# Mutating an antibody against a Streptomyces tetratricopeptide repeat protein

Our target was a tetratricopeptide repeat protein from Streptomyces, possibly just one domain of it. The site was a largely helical surface with adjoining loops, rich in aromatic side chains and dotted with charges.

Target sequence: MPLAERALRIDEAAYGPDDPYVSFDLVALATVHADLGDYATAVPLIARALRIREAHYPPDHLYIGYALLFKAQALHALNDPSAGEPARRGADILHRQLGRTHPKTEDAFALADRLRG

Starting antibody Fv: VH: DVQLQESGPSLVKPSQTLSLTCSVTGDFTSHAFTSWIRKFPGNRLEYMGYVLLEGDAEYNPSLKSRISITRDTSKNQYYLDLNSVTTEDTATYYCANPRNQYWGQGTLVTVSA VL: DIVLTQSPATLSVTPGNSVSLSCRASQSVSNSLHWYQQKSHESPRLLIKYTSTLMSGIPSRFSGSGSGTDFTLSINSVETEDFGMYFCQQNYGTPPTFGGGTKLEIK

A model of the two together, with the target as the first chain:
Amino acid sequence: MPLAERALRIDEAAYGPDDPYVSFDLVALATVHADLGDYATAVPLIARALRIREAHYPPDHLYIGYALLFKAQALHALNDPSAGEPARRGADILHRQLGRTHPKTEDAFALADRLRG
Amino acid sequence: DVQLQESGPSLVKPSQTLSLTCSVTGDFTSHAFTSWIRKFPGNRLEYMGYVLLEGDAEYNPSLKSRISITRDTSKNQYYLDLNSVTTEDTATYYCANPRNQYWGQGTLVTVSA
Amino acid sequence: DIVLTQSPATLSVTPGNSVSLSCRASQSVSNSLHWYQQKSHESPRLLIKYTSTLMSGIPSRFSGSGSGTDFTLSINSVETEDFGMYFCQQNYGTPPTFGGGTKLEIK
Repeated sequence: MPLAERALRIDEAAYGPDDPYVSFDLVALATVHADLGDYATAVPLIARALRIREAHYPPDHLYIGYALLFKAQALHALNDPSAGEPARRGADILHRQLGRTHPKTEDAFALADRLRG
Repeated sequence: DVQLQESGPSLVKPSQTLSLTCSVTGDFTSHAFTSWIRKFPGNRLEYMGYVLLEGDAEYNPSLKSRISITRDTSKNQYYLDLNSVTTEDTATYYCANPRNQYWGQGTLVTVSA
Repeated sequence: DIVLTQSPATLSVTPGNSVSLSCRASQSVSNSLHWYQQKSHESPRLLIKYTSTLMSGIPSRFSGSGSGTDFTLSINSVETEDFGMYFCQQNYGTPPTFGGGTKLEIK
């Protein structure tokens, strides 16, 4: 936890709050919170990382796809019905980038199907 | 201060598996984003793959059937396995977190009968 | 794969003079183009990320410019420590790729 928070502060100070490097620090910090069961803190961190990545990468980039799936998992853990949209979008990205038979694509569609409704 | 160090064999026979270890030491965050990059004779660099904190490893498609990148977070170690090597896999292999300017010294692996 | 073509392959320069190194992408990489330096017997070092953002600790005589498919690394007043290989790298497309490099050497 303290190292992930420090990494975020260092990169924000060096490059500004919207730099692509900050998005990786945000996901790392969100991962630590999620591992401790704190999904309520993880979701806003993931959402901010997505905003940064969408400004700097193509909309079908794997960095966006994986962050969307992470957001869906965190929202689902909070029983938030909005989890389905990021799950579907993330699965579509993985399908385009990795192909239909890739294990990660199959897992993503299984998640999206579970969160349908 | 962070240091990365590659270790493993310097000579591998064709058709064998090349296995390398990247050890990470120093003040490094648990979110380490570790990549494997190799430099061929003639100075061509190739990005091999990486491991993500939020997911599994992702590989260069040209290597996907032969490559595995794994991690042991308790030891701060990252592993590269490259199956079925040929002489064209002769290269200097680096582990790196380029975002934070951390590269290992590199290890030359020669594939020869 | 997105191919990055660097030119010239070798650039000879007298210390104190300025140089520009070119990187051309086979398709647009937006601003997701990065520059590395590698000196003899050393590991690569990231100089510039995302076209023009200078990494911490890199001298201000280095600068980057360009967009889309055409990118330039400029070194104002080359110093003897600057000689070595320079590589561009993109992570806009999958997989990430490197250019073939430019060797900067003493004239």

HC and LC denote the antibody's heavy and light chains, each numbered sequentially. Every structure and every effect on binding here was computed, not measured. Each candidate was built on, and compared with, the best design so far, called the parent.

## 1. HC Asp56Gly

We began in CDR-H2, where HC Asp56 lay against target Lys104. Predicted affinity for the Asp56Gly variant went up sharply, and it became the parent. The glycine only grazed target Tyr66, but HC Phe33 gained contact with target Phe24 and Tyr63, and HC Tyr50 with Tyr63. Removing the side chain probably let the antibody settle onto this aromatic patch, outweighing a lost hydrogen bond between HC Glu58 and Tyr66.

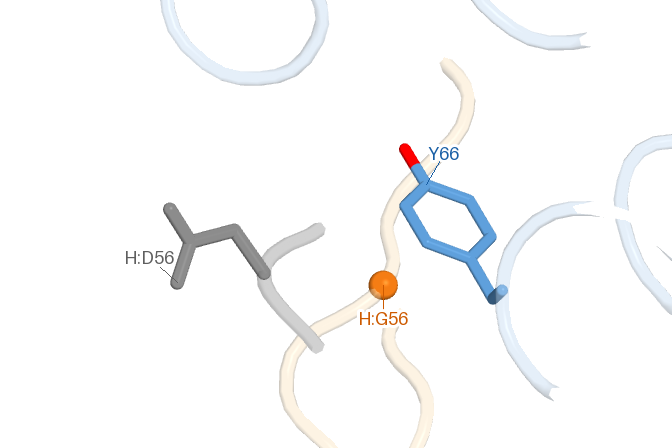
HC Asp56Gly beside target Tyr66, with the old side chain gray, the new residue orange and the target blue. Only one of the repeated predictions is pictured each time, with dashes for its possible hydrogen bonds; the discussion ignores those that don't recur across predictions.

## 2. HC Ala32Lys and LC Tyr92Phe

HC Ala32 brushed target Phe24 and Ala28, while LC Tyr92 rested on target Tyr57 and Pro58. The modelling suggested that this pair might render the binder far less potent, so the parent stayed. The lysine found no stable partner, and the phenylalanine kept Pro58 and made a backbone hydrogen bond to target His61. HC Phe33 lost Tyr63. A long, charged residue may fit poorly beside that nonpolar patch, though neither mutation was tested alone.

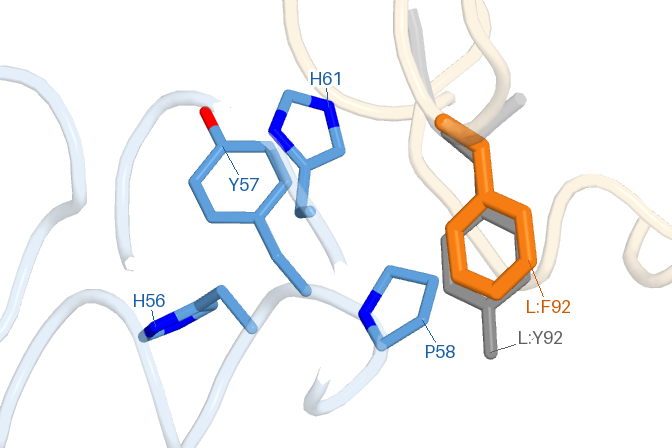
LC Tyr92Phe with target His56, Tyr57, Pro58 and His61.

## 3. HC Ala57Glu and HC Arg99Lys

HC Ala57 hydrogen-bonded through its backbone to target Tyr66. In CDR-H3, HC Arg99 formed salt bridges with target Asp11 and Asp25 and lay against Tyr21 and Phe24. Following these mutations, predicted binding was enhanced, and both were kept. The lysine preserved the arginine's contacts, while the glutamate retained the backbone bond and reached target His102 and Lys104. An acid near Lys104 plausibly helped, but the credit belongs to the pair.

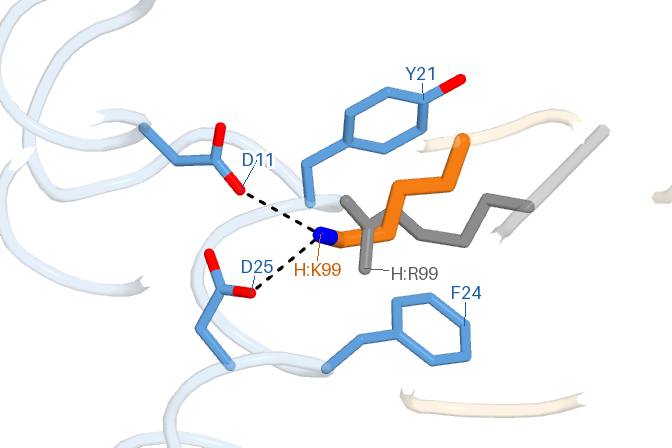
HC Arg99Lys with target Asp11, Tyr21, Phe24 and Asp25.

## 4. HC Thr29Phe

In CDR-H1, HC Thr29 just skimmed target Ala28. The variant's computed affinity was roughly maintained, and the parent stayed. The new ring met target Val32, but this apparently peripheral contact added little.

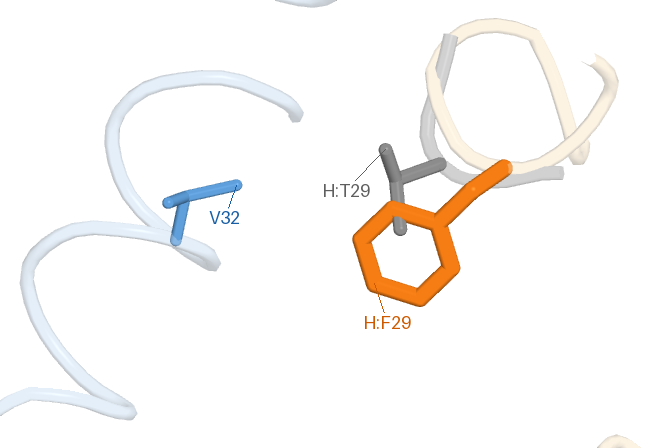
HC Thr29Phe with target Val32.

## 5. HC Thr29Asn and HC Gly55Met

This candidate changed the same threonine along with HC Gly55, whose backbone hydrogen-bonded to target Lys104. Predicted affinity went down steeply, and both mutations were dropped. The asparagine made only glancing contacts. The methionine lay against target Tyr66 and Leu69, but the bond from position 55 to Lys104 disappeared. Since position 29 had tolerated phenylalanine, the lost glycine was the likelier cause.

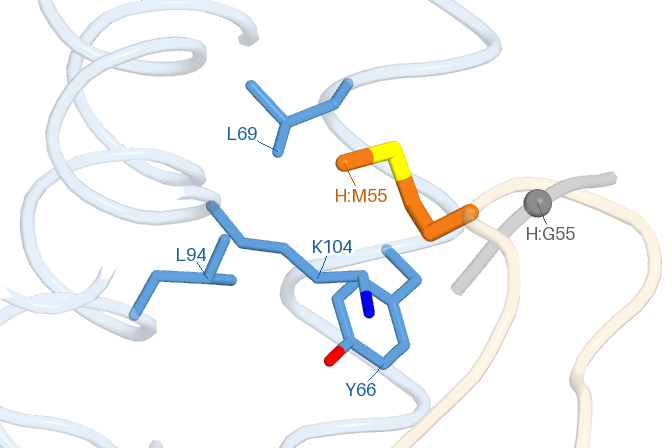
HC Gly55Met with target Tyr66, Leu69, Leu94 and Lys104.

## 6. HC Thr29Phe and HC Tyr50Phe

Here Thr29Phe returned alongside a mutation of HC Tyr50, which leaned on target Tyr63. The prediction was that the pair might make the binder less potent, so it was set aside. Phe29 grazed target Leu3, HC Asp27 lost its contact with that leucine, and Phe50 still met Tyr63. Because Thr29Phe alone had been neutral, suspicion fell on the missing hydroxyl, although the contacts did not reveal its role.

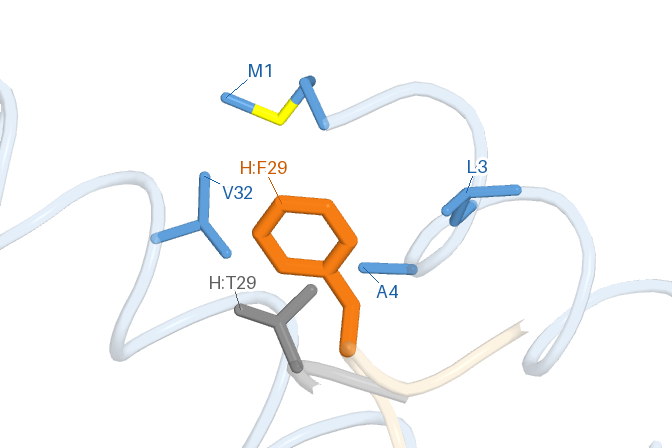
HC Thr29Phe with target Met1, Leu3, Ala4 and Val32.

## 7. HC Thr29Asp

Next, HC Thr29, with its faint touch on target Ala28, became an acid. Following Thr29Asp, modelled binding was essentially unaltered, and the threonine stayed. The aspartate merely brushed target Leu3, Ala4 and Ala7, again suggesting a position with little influence.

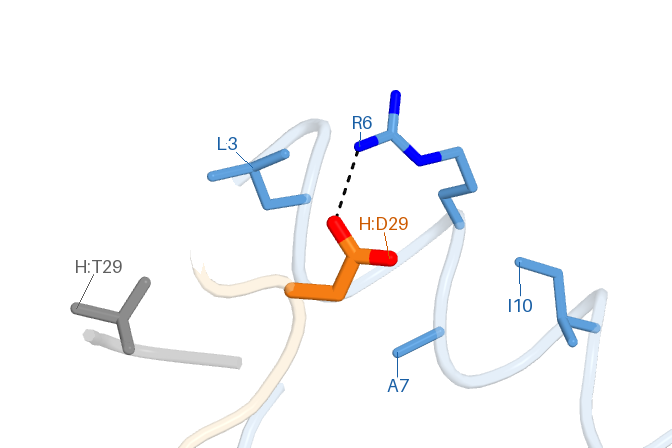
HC Thr29Asp with target Leu3, Arg6, Ala7 and Ile10.

## 8. HC Asp27Val and HC Gly55Trp

HC Asp27 touched target Leu3, and HC Gly55 supplied its backbone bond to target Lys104. The variant's predicted affinity decreased greatly, and the parent stood. The valine kept Leu3, while the tryptophan spread across target Tyr66, Leu69, Phe70 and their neighbours, hydrogen-bonding to Gln73. However, HC Leu52, Leu53 and Glu54 lost their respective contacts with target Tyr66, Ala28 and Val27. Bulk at position 55 probably displaced the loop, though it was not tested separately.

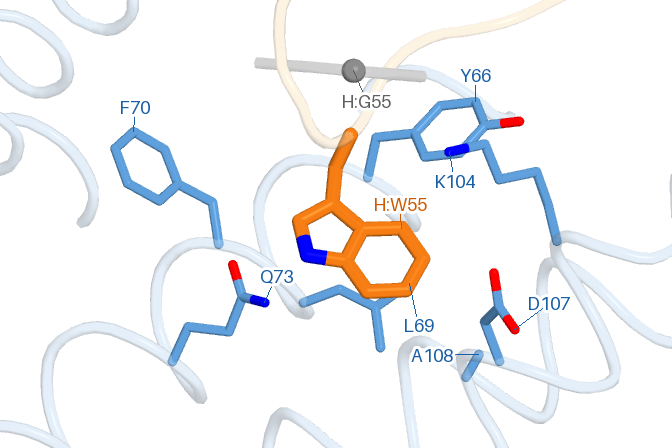
HC Gly55Trp with target Tyr66, Leu69, Phe70, Gln73, Lys104, Asp107 and Ala108.

## 9. HC Gly56Trp

HC Gly56 made only light contact with target Tyr66. Predicted affinity for Gly56Trp fell a long way, so the glycine stayed. The tryptophan reached target Tyr66, Leu69 and Lys104, but HC Glu54 lost target Val27 and LC Tyr50 lost target Tyr21. Making room for the ring seemed to disturb contacts on both chains.

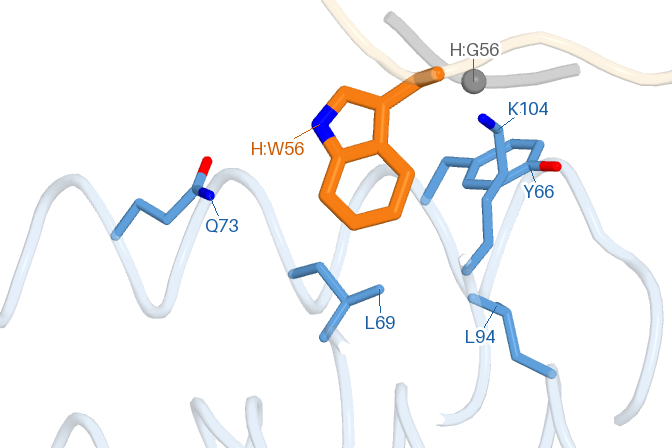
HC Gly56Trp with target Tyr66, Leu69, Gln73, Leu94 and Lys104.

## 10. HC Glu58Asn and LC Thr94Asn

HC Glu58 lay against target Leu62, and LC Thr94 grazed target Leu62 and Gln97. The calculation indicated that these mutations might render the binder more potent, and both were carried forward. The asparagines kept the same partners, while HC Leu52 gained target Tyr63. A shorter, neutral residue at HC 58 may have suited the nonpolar leucine, but the mutations were not separated.

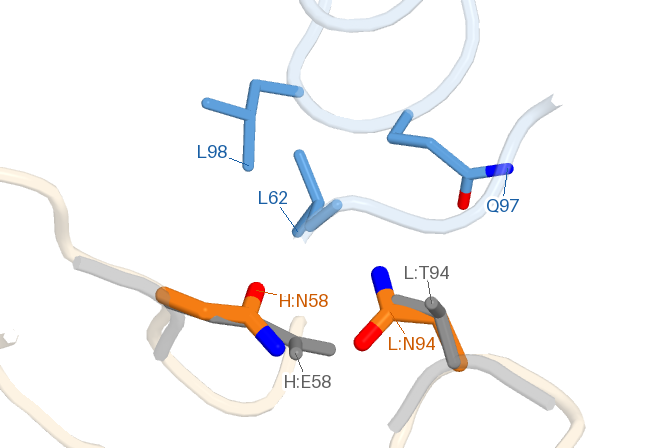
HC Glu58Asn and LC Thr94Asn with target Leu62, Gln97 and Leu98.

## 11. HC Leu53Ala

HC Leu53 sat against target Ala28 and Thr31. Following Leu53Ala, computed binding was enhanced, giving a new parent. The alanine kept only Ala28, and HC Glu54 gained target Tyr66, although LC Asn91 lost a hydrogen bond to target Tyr63. The smaller side chain probably let CDR-H2 fit the helices more comfortably.

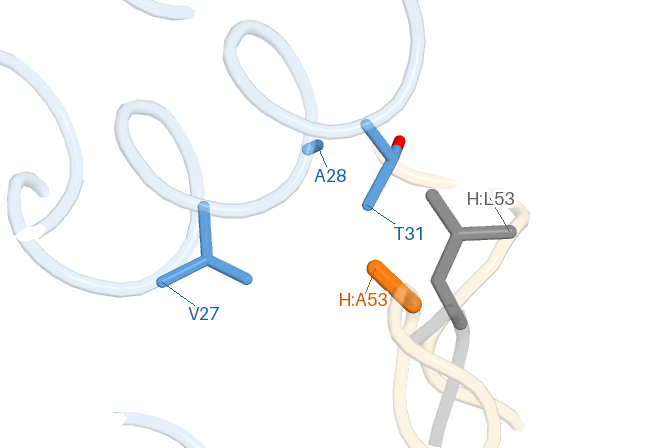
HC Leu53Ala with target Val27, Ala28 and Thr31.

## 12. HC Phe33Leu and LC Leu54Val

HC Phe33 contacted target Phe24 and Tyr63, while LC Leu54 skimmed target Tyr15. The variant's expected affinity was about maintained, and neither mutation was kept. The leucine held Phe24 but lost Tyr63, and the valine had no lasting contact. A hydrophobic side chain against Phe24 may have been sufficient.

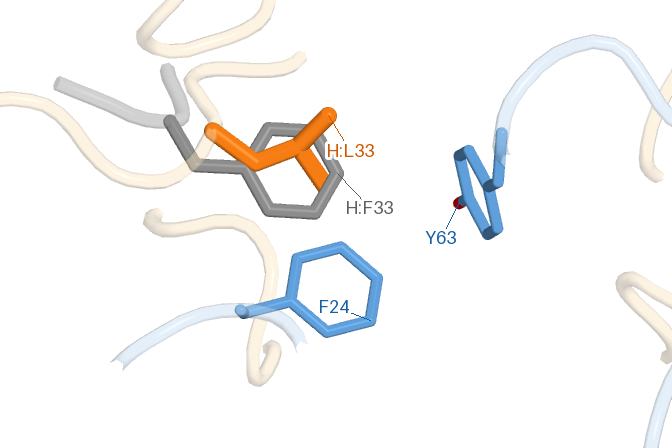
HC Phe33Leu with target Phe24 and Tyr63.

## 13. LC Ser32Arg and LC Asn94Gly

LC Ser32 brushed target His56 and Tyr57, and LC Asn94 brushed target Leu62 and Gln97. Predicted affinity went down, and the parent remained. The arginine lay along His56 and Tyr57 and hydrogen-bonded to the His56 backbone, but LC Tyr92 lost Tyr57 and the glycine lost contact altogether. Crowding by the arginine or loosening by the glycine could have been responsible.

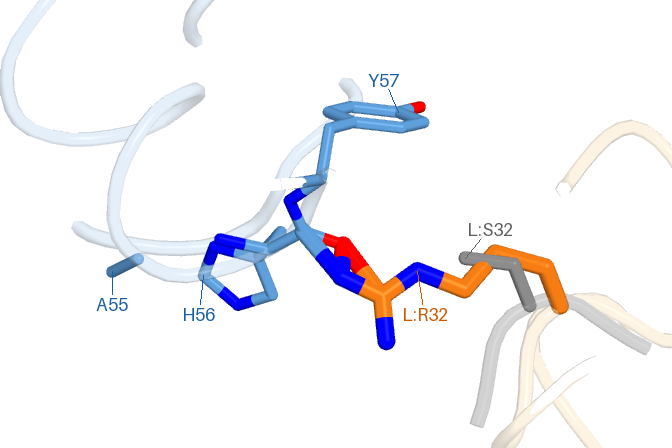
LC Ser32Arg with target Ala55, His56 and Tyr57.

## 14. HC Gly56Asn and LC Tyr92Asn

HC Gly56 sat lightly by target Tyr66, and LC Tyr92 covered target Tyr57 and Pro58. In the model, this pair appeared to leave the binder less potent, and it was discarded. Asn92 kept only Pro58. Asn56 met Tyr66 and hydrogen-bonded to target Lys104, but HC Gly55 lost its own bond to Lys104, and HC Glu54 lost target Val27 and Tyr66. This echoed the other side chains tried at position 56, without isolating the cause.

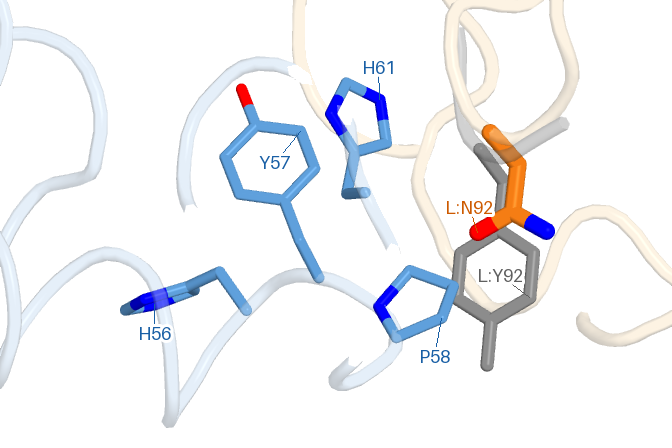
LC Tyr92Asn with target His56, Tyr57, Pro58 and His61.

## 15. LC Tyr92Arg

LC Tyr92, resting on target Tyr57 and Pro58, was then mutated alone. Following Tyr92Arg, predicted binding was about unaltered, and the tyrosine stayed. The arginine kept Pro58, and LC Asn91 regained its hydrogen bond to target Tyr63. The ring therefore seemed dispensable, hinting that the HC mutations had driven the losses in candidates 2 and 14.

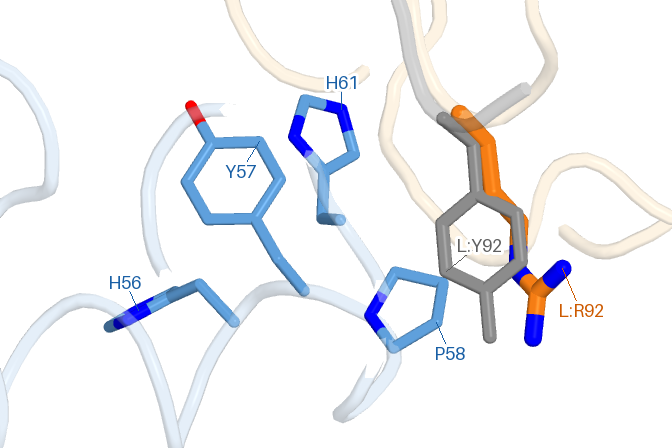
LC Tyr92Arg with target His56, Tyr57, Pro58 and His61.

## 16. LC Met55Arg

In CDR-L2, LC Met55 lay against target Tyr21. The variant's modelled affinity held roughly steady, and the parent was retained. The arginine only grazed target Tyr15, while HC Gln101 picked up Tyr21, perhaps compensating.

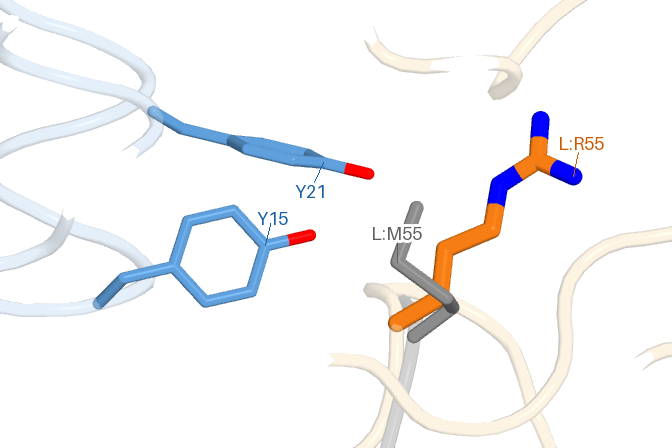
LC Met55Arg with target Tyr15 and Tyr21.

## What the predictions favored

The best design was candidate 11, carrying HC Leu53Ala, Asp56Gly, Ala57Glu, Glu58Asn and Arg99Lys, plus LC Thr94Asn. Its predicted binding was far better than the starting antibody's, with a confidently modelled interface.

Final sequence: VH: DVQLQESGPSLVKPSQTLSLTCSVTGDFTSHAFTSWIRKFPGNRLEYMGYVLAEGGENYNPSLKSRISITRDTSKNQYYLDLNSVTTEDTATYYCANPKNQYWGQGTLVTVSA VL: DIVLTQSPATLSVTPGNSVSLSCRASQSVSNSLHWYQQKSHESPRLLIKYTSTLMSGIPSRFSGSGSGTDFTLSINSVETEDFGMYFCQQNYGNPPTFGGGTKLEIK

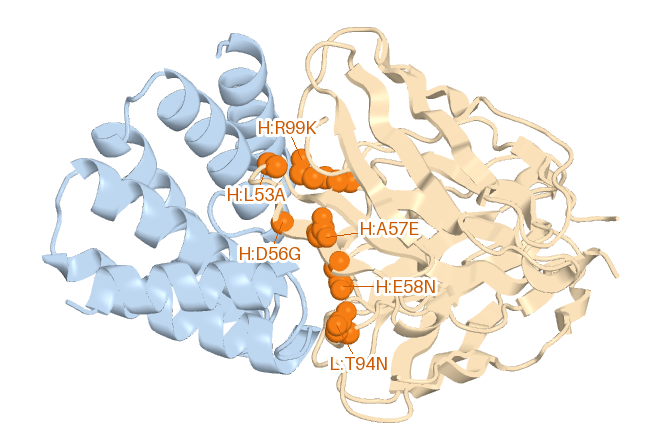
The final complex, with the target pale blue, the binder pale orange and the mutated side chains as orange spheres.

The predictions favored a compact CDR-H2, with alanine at HC 53, glycines at 55 and 56, and backbone hydrogen bonds from 55 and 57 to target Lys104 and Tyr66. Glutamate at HC 57 and asparagines at HC 58 and LC 94 were favored as members of pairs. Target Phe24, Tyr63 and Tyr66 were covered by a hydrophobic residue at HC 33, tyrosine at HC 50 and leucine at HC 52.

Positive charges met the target's acids, with HC Lys99 at Asp11 and Asp25 and LC Lys49 at Asp19, while LC Tyr50 lay against target Pro20, Tyr21 and Tyr57. HC 29, LC 55 and LC 92 each tolerated a single mutation without predicted gain.

Above all, the predictions argued against bulk at HC 55 and 56, where new contacts came at the expense of existing ones. Less certainly, they disfavored long basic residues at HC 32 and LC 32, glycine at LC 94, and removing the hydroxyl of HC Tyr50.